# Nanobody substitutions against a polymerase beta nucleotidyltransferase domain

The target is a polymerase beta nucleotidyltransferase domain-containing protein.

Target sequence: MNAVNLVRIKKIDDELIDYIARLVTEVIAPEKIIVFGSYAYGTPGKESDIDILVIVKESSLPRYKRSIPLYKELSGILIPKDLLVYTEDEIDEWSEVPQSFITTICKKGRVIYEKDKA

Starting nanobody, numbered sequentially along the chain: QVKLEESGGGSVQTGGSLRLTCAASGRTSSILAVGWFRQAPGKEREFVSGINLSVDRTGYADSVKGRFTISRDNAKNTVDLQMNSLKPEDTAIYYCAARNFAFGIDKEERYDYWGQGTQVTVSS

Backbone model:
């Protein structure tokens, strides 16, 4: 574990969340970014994962490959991360399943970035 | 795309109150944070108060805590700054600003949309 990286990584706080949102917008052109899980619903300050859903307009990649550039750019943050990248069509497809994991995130999660609509 | 207009500025004596309103128009659905900033003559612009619209969390500069209150009115699409117990050092041009990120409300360089400003003058 790199001591310099430990000094740069604080507990999950507002500045870290904004930093992640800004980096995601630089890497992947999102339509919307949603934080979910314990930071959104639970007890901030515990040793928790950072749980983020990124919604993009479209992608030609299988879902598991879409998040690779994000994990690469965020590797200096040592807090465990769960980074999901879904397309708008995939979100719409799951919207008809009210108990689905993705629908739950969209319903209960906290929007931290939304692209300006032209 | 998004236009911000401040209103409610004016002159008041020390100890008085003013209520500033930031009205947003245009394509406002992507706005996730609103901040108030102020600039006194000869000084750099500084953060006053902000609201994270995603989680309804407010923040305040230390110099205004307990005296100023930020609030939103979704029906009118406005964000207000209630300023109580005003002091001469509160004299400044007050600007509202908006961004499409919910967090980082106190960082003026991260705001994309700015109003024209409204003058607040507090006399002794």
């Amino acid at each position: 574990m790199n001591a310099v990286n430990l000094v740069r990584i604080k507990k999950i706080d507002d500045e870290l969340i904004d930093y992640i949102a800004r980096l995601v917008t630089e890497v992947i052109a999102p339509e919307k970014i949603i934080v979910f899980g314990s930071y959104a619903y639970g007890t901030p300050g515990k040793e928790s994962d950072i749980d983020i859903l990124v919604i993009v307009k479209e992608s030609s990649l299988p879902r598991y490959k879409r998040s690779i550039p994000l994990y690469k750019e965020l590797s200096g943050i040592l807090i465990p991360k769960d980074l999901l990248v879904y397309t708008e069509d995939e979100i719409d497809e799951w919207s008809e399943v009210p108990q689905s994991f993705i629908t739950t995130i969209c319903k209960k999660g906290r929007v931290i970035y939304e692209k300006d609509k032209a | 795309q998004v236009k911000l207009e401040e209103s409610g500025g004016g002159s008041v004596q020390t100890g008085g109150s003013l209520r500033l309103t930031c009205a947003a128009s245009g394509r406002t659905s992507s706005i996730l944070a609103v901040g108030w900033f102020r600039q006194a003559p000869g000084k750099e612009r500084e953060f006053v108060s902000g609201i994270n619209l995603s989680v309804d969390r407010t923040g305040y500069a230390d110099s205004v805590k307990g005296r100023f209150t930020i609030s939103r009115d979704n029906a009118k699409n406005t964000v207000d700054l209630q300023m109580n117990s005003l002091k001469p050092e509160d004299t400044a041009i007050y600007y509202c600003a908006a961004r499409n990120f919910a967090f980082g409300i106190d960082k003026e360089e991260r705001y994309d949309y700015w109003g024209q400003g409204t003058q607040v003058t507090v006399s002794s």

All structures and binding effects described here are computed predictions, not measurements.

## Round 1: N100L+F101W

Both substitutions lie in the binder's CDR3. N100 rests against target strand residues Y113 and E114 and hydrogen bonds to the E114 backbone and to D116. F101 lies against the target's Y113 and its helical A21, R22 and T25.

With N100L+F101W in the binder, predicted affinity falls sharply, and the starting design remains the current lead. The variant has no reliable modelled pose. Leucine cannot make asparagine's side-chain hydrogen bonds and tryptophan may be too bulky, so either could be responsible.

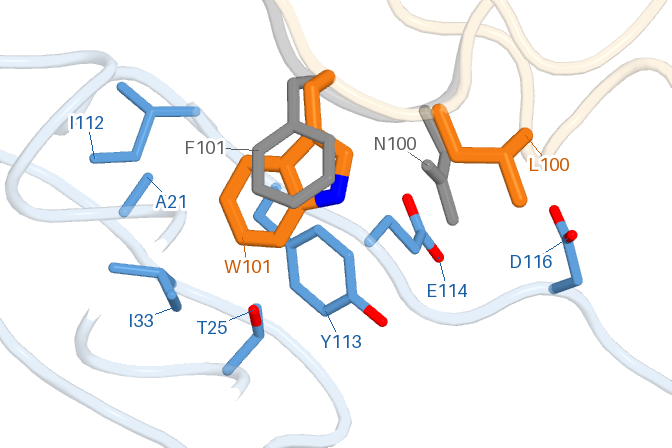
N100L+F101W laid onto the earlier design's pose near target A21, T25, Y113, E114 and D116, with old side chains gray, new ones orange and target residues blue. Dashes in these pictures mark polar contacts in a single prediction; the description keeps to bonds found in a majority of the models.

## Round 2: F101Q+R110Y

Binder F101 spans the target's helix and strand. Binder R110, also in CDR3, forms salt bridges with target E15 and D18 while lying against the like-charged R22.

Predicted binding goes down steeply with F101Q+R110Y, and the pair is dropped. No dependable pose emerges. The likely costs, which cannot be separated here, are the loss of a hydrophobic ring and of a positive charge facing two acids.

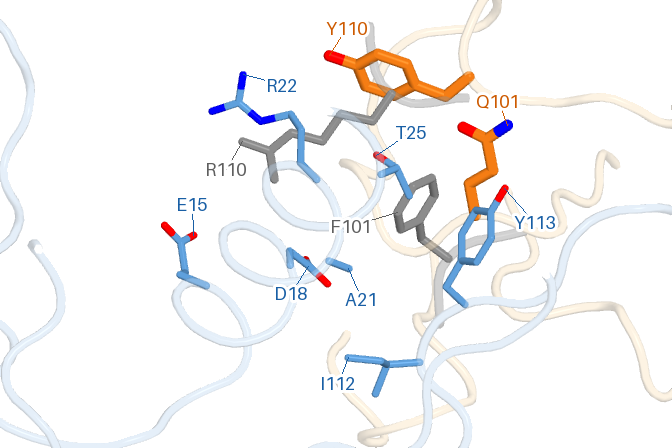
F101Q+R110Y near target E15, D18, A21, R22, T25 and Y113.

## Round 3: S29R+F101W

Binder S29, in CDR1, only grazes target E114, whereas F101 touches A21, R22, T25 and Y113.

The binder with S29R+F101W should bind far less avidly than the current lead, which stands. Its placement on the target is uncertain. Tryptophan is common to this round and the first, making it the stronger suspect, although it is not tested alone.

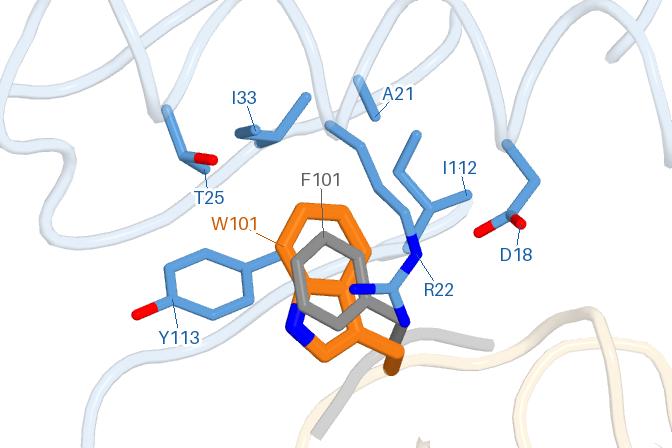
F101W near target A21, R22, T25 and Y113.

## Round 4: F103Y

Binder F103, in CDR3, sits against D14, I17 and D18 of the target helix and I112 of the strand.

The binder bearing F103Y is predicted to engage the target more tightly and becomes the current lead. Y103 touches the same residues, so the contacts do not explain the gain. Tyrosine plausibly suits this mixed surface by keeping a ring against the isoleucines while adding a hydroxyl compatible with polar surroundings.

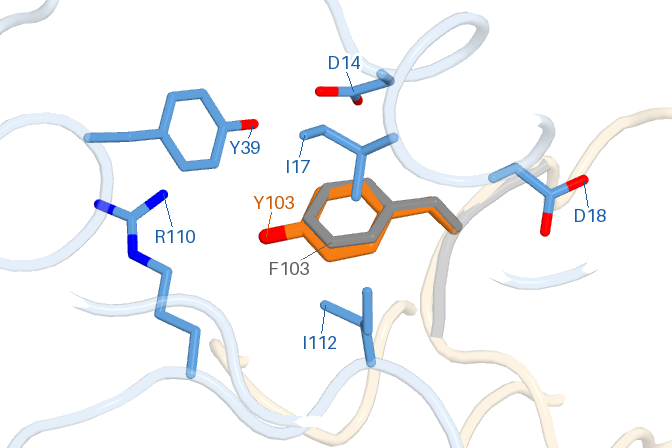
F103Y among target D14, I17, D18, R110 and I112.

## Round 5: Y103R

Binder Y103 covers the target's acidic D14 and D18 and hydrophobic I17 and I112.

Y103R greatly weakens predicted affinity, and tyrosine is retained. The modelled complex does not settle into a credible arrangement. Arginine could in principle pair with the aspartates, but this single substitution suggests that an aromatic ring against the isoleucines matters more.

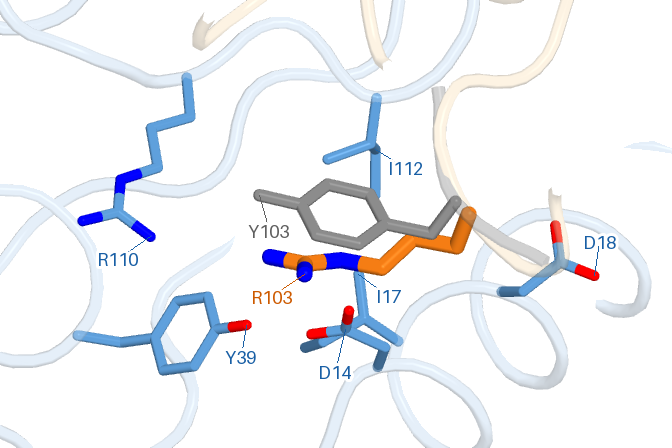
Y103R laid onto the earlier design's pose near target D14, I17, D18 and I112.

## Round 6: R27V+A102V

Binder R27, in CDR1, touches the target's terminal K117 and A118 and hydrogen bonds to the K117 backbone. Binder A102, in CDR3, rests on target I112, and their backbones share a hydrogen bond.

The computed verdict on R27V+A102V is strongly detrimental, so neither is kept. No trustworthy pose is available. Valine lacks arginine's reach and hydrogen-bond donors, and its branching might crowd the backbone pairing at position 102.

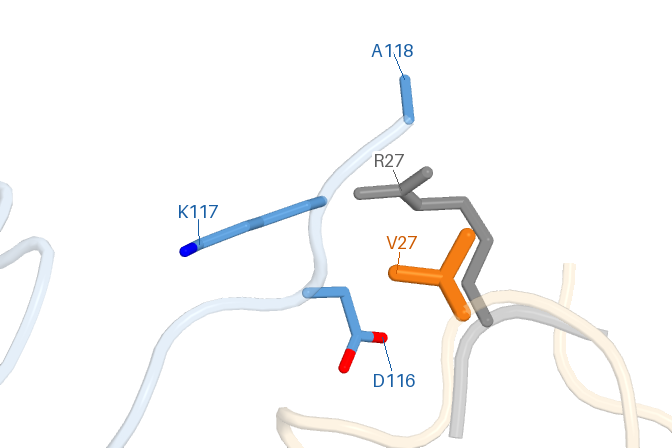
R27V near target D116, K117 and A118.

## Round 7: F101M+Y113S

Binder F101 lies between the target's helix and strand, and the binder's own Y113, in CDR3, hydrogen bonds to target D116.

When F101M+Y113S is introduced, predicted affinity drops far below that of the current lead, which is unchanged. The binder's position is again unresolved. Flexible methionine may replace a flat ring poorly, and serine may be too short to reach D116.

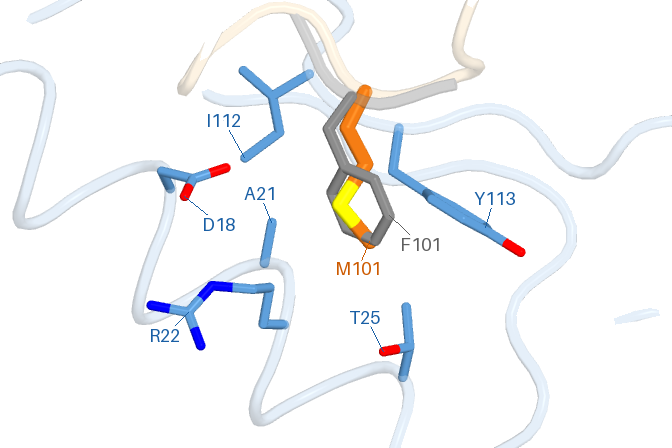
F101M near target A21, R22, T25 and Y113.

## Round 8: V55E+G104I

Binder V55, in CDR2, rests against target R110. Binder G104, in CDR3, makes only marginal contact with target D18.

Predicted binding goes up with V55E+G104I, and this variant becomes the current lead. I104 now lies along target D14, E15 and D18, while binder Y103 gives up its contact with D18. E55 only brushes target R110 in this model, although their charges are complementary. Isoleucine probably fills space that glycine leaves empty, but the gain belongs to the pair.

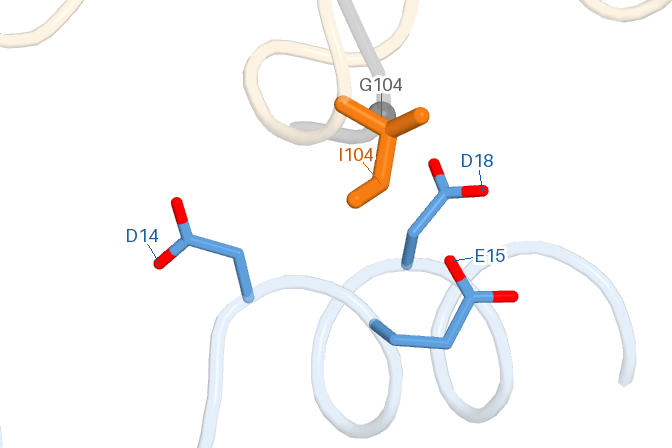
G104I beside target D14, E15 and D18.

## Round 9: S54T+I104L

Binder S54, in CDR2, hydrogen bonds to the backbone of target V111. Binder I104 contacts target D14, E15 and D18.

The binder with S54T+I104L is expected to bind much less avidly than the current lead and is set aside. T54 loses the hydrogen bond and scarcely reaches V111. L104 touches only D18, and binder R110 loses its salt bridge with target E15. Both sites appear sensitive to small differences in shape.

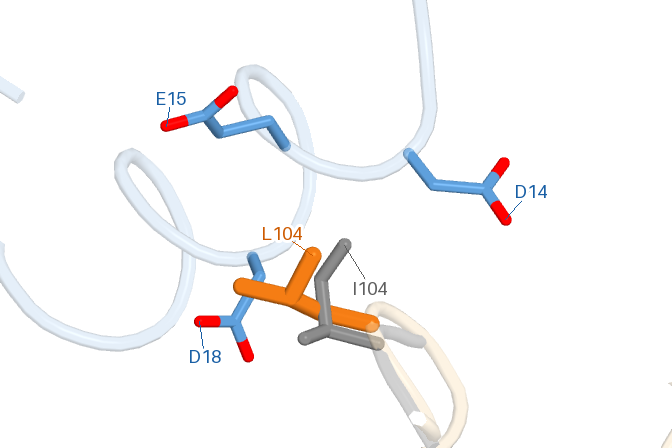
I104L beside target D14, E15 and D18.

## Round 10: F101Y+I104L

Binder F101 contacts target A21, R22, T25 and Y113, and I104 covers the acidic stretch of the same helix.

The binder bearing F101Y+I104L is predicted to engage the target far less tightly, leaving the current lead in place. Y101 keeps the ring's contacts and adds a hydrogen bond to T25. L104 loses D14, and the salt bridge from binder R110 to target E15 disappears again. That shared loss points toward leucine's shape as a problem, without clearing tyrosine.

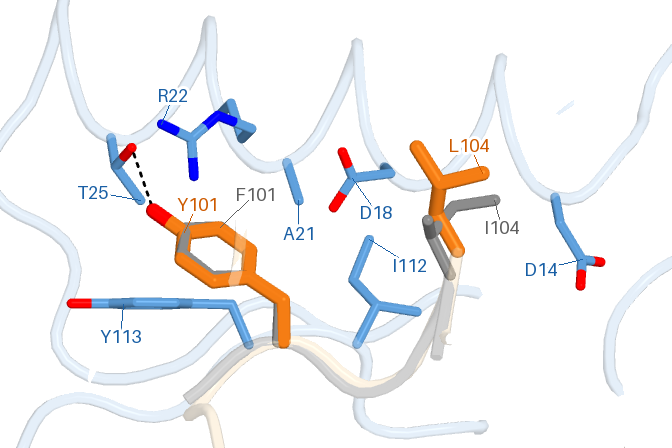
F101Y+I104L near target D14, D18, A21, R22, T25 and Y113.

## Round 11: S30I

Binder S30, in CDR1, touches target E114 and hydrogen bonds to D116 in the terminal loop.

S30I leaves predicted affinity essentially as it is and is not carried forward. I30 rests against both residues, but D116 loses its hydrogen bonds from binder positions 30 and 100. Meanwhile, binder R27 gains a salt bridge with D116 and Y103 gains contact with target R110. These gains and losses may roughly cancel.

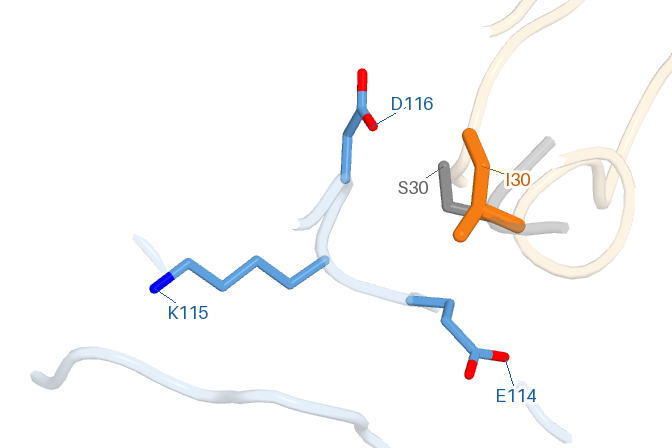
S30I near target E114, K115 and D116.

## Round 12: E108A+Y113K

Binder E108, in CDR3, has no persistent contact with the target. Binder Y113 hydrogen bonds to target D116.

The computed verdict on E108A+Y113K is beneficial, and the variant becomes the current lead. K113 forms a salt bridge with D116, while A108 stays clear of the target. This comes despite binder D112 approaching the like-charged D116 and R27 losing its hydrogen bond to target K117. The salt bridge is a likely contributor, but removing a negative charge may also help against this largely acidic site.

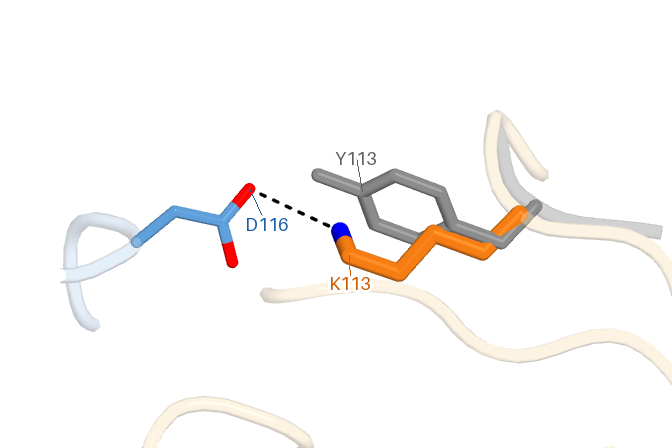
Y113K beside target D116.

## Round 13: F101L+R110Y

Binder F101 bridges the target's helix and strand, and binder R110 pairs with target E15 and D18.

With F101L+R110Y in the binder, predicted affinity falls markedly, and the current lead is kept. The model gives no firm placement. Leucine preserves hydrophobicity but not the ring, and tyrosine cannot form salt bridges, so both may contribute.

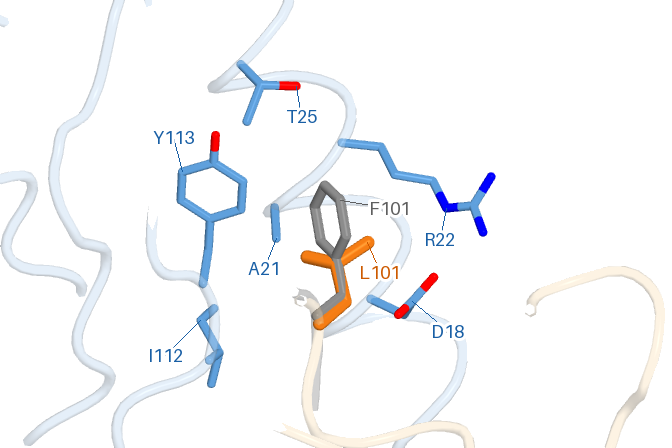
F101L near target A21, R22, T25 and Y113.

## Round 14: S30H+R110Y

Binder S30 touches target E114 and hydrogen bonds to D116. Binder R110 reaches target E15, D18 and R22.

Predicted binding goes down substantially with S30H+R110Y, and neither is adopted. H30 lies against E114, K115 and D116 without the hydrogen bond. Y110 touches D18 and R22, but both salt bridges are gone. Because isoleucine gives up the same hydrogen bond with little net effect, the lost salt bridges are the likelier cause.

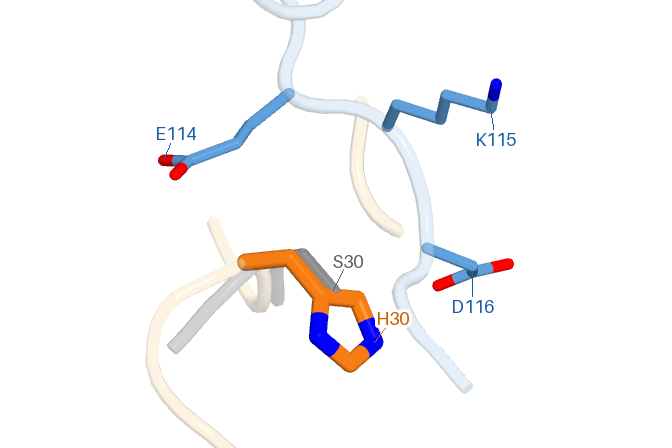
S30H near target E114, K115 and D116.

## Round 15: R27K+F101I

Binder R27 touches target K117 and A118 and now hydrogen bonds to the A118 backbone. Binder F101 retains its contacts with target A21, R22, T25 and Y113.

The binder with R27K+F101I should bind far less avidly than the current lead and is discarded. K27 touches only K117, and I101 trades R22 and T25 for D18. Binder N100 also loses its hydrogen bond to target D116, and A102 no longer rests on I112. The smaller, branched isoleucine may unseat this part of CDR3, though lysine may share the blame.

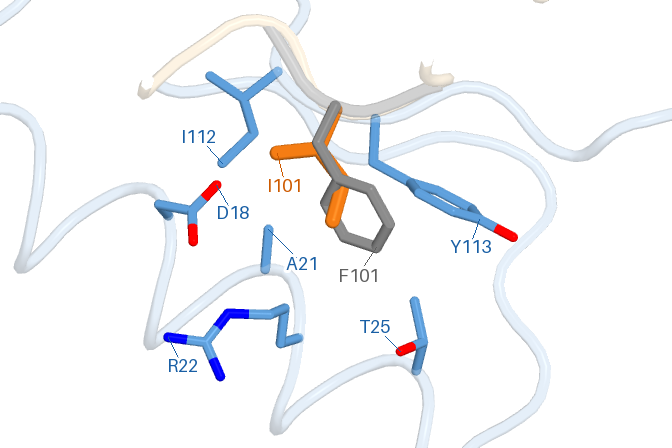
F101I near target D18, A21, R22, T25 and Y113.

## Round 16: S30T+R57H

Binder S30 contacts target E114 and hydrogen bonds to D116. Binder R57, in CDR2, forms a salt bridge with target D14.

The binder bearing S30T+R57H is predicted to engage the target much less tightly, so the current lead stands. T30 preserves serine's interactions and adds contact with K115 and D116, whereas H57 has no lasting target contact. The likelier cause is that histidine, shorter and mostly uncharged, cannot maintain the pairing with D14.

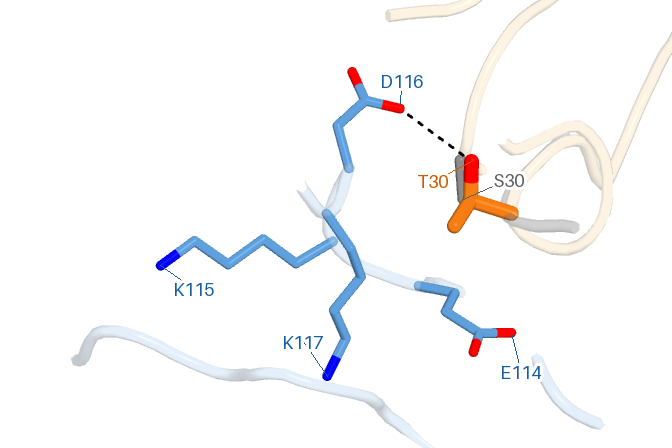
S30T near target E114, K115, D116 and K117.

## Final design

The best design comes from round 12 and carries V55E+F103Y+G104I+E108A+Y113K. It is predicted to bind far better than the starting nanobody.

Final sequence: QVKLEESGGGSVQTGGSLRLTCAASGRTSSILAVGWFRQAPGKEREFVSGINLSEDRTGYADSVKGRFTISRDNAKNTVDLQMNSLKPEDTAIYYCAARNFAYIIDKAERYDKWGQGTQVTVSS

Its interface is modelled with confidence. In this model, target R110 forms a salt bridge with binder E55 and a hydrogen bond with Y103, and binder K107 pairs with target E15.

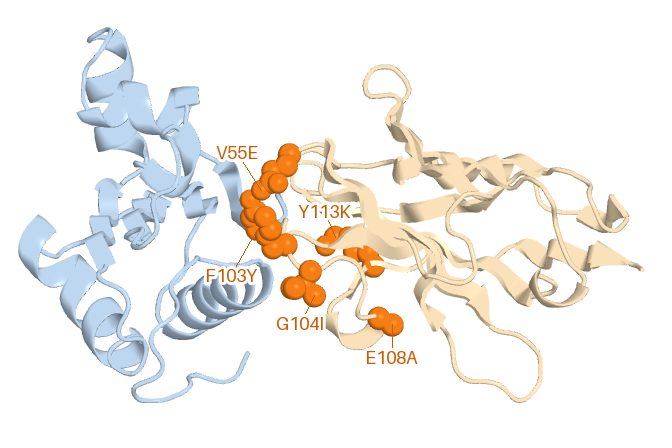
The whole final complex, with the target pale blue, the binder pale orange and side chains that differ from the start as orange spheres.

## What the predictions favor

The predictions favor a CDR3 that pairs its backbone with target I112 and E114 through N100 and A102, flanked by aromatic rings. Phenylalanine is the safest choice at binder position 101, since every variant replacing it fares much worse, although each carries a second substitution. At 103, single substitutions favor tyrosine over phenylalanine and argue strongly against arginine. At 104, the better designs have isoleucine, and leucine appears a poor substitute.

Around this core, the models favor complementary charges: binder R57, R99, K107 and R110 facing the target's D14, E15 and D18, binder K113 facing D116, and binder E55 facing target R110. Binder S54 and R27 add hydrogen bonds to the target backbone, L32 rests on the strand, and position 30 tolerates isoleucine. The main things to avoid are removing the charge at binder positions 57 or 110 and assuming that similar side chains are interchangeable at 27, 54, 101 or 104.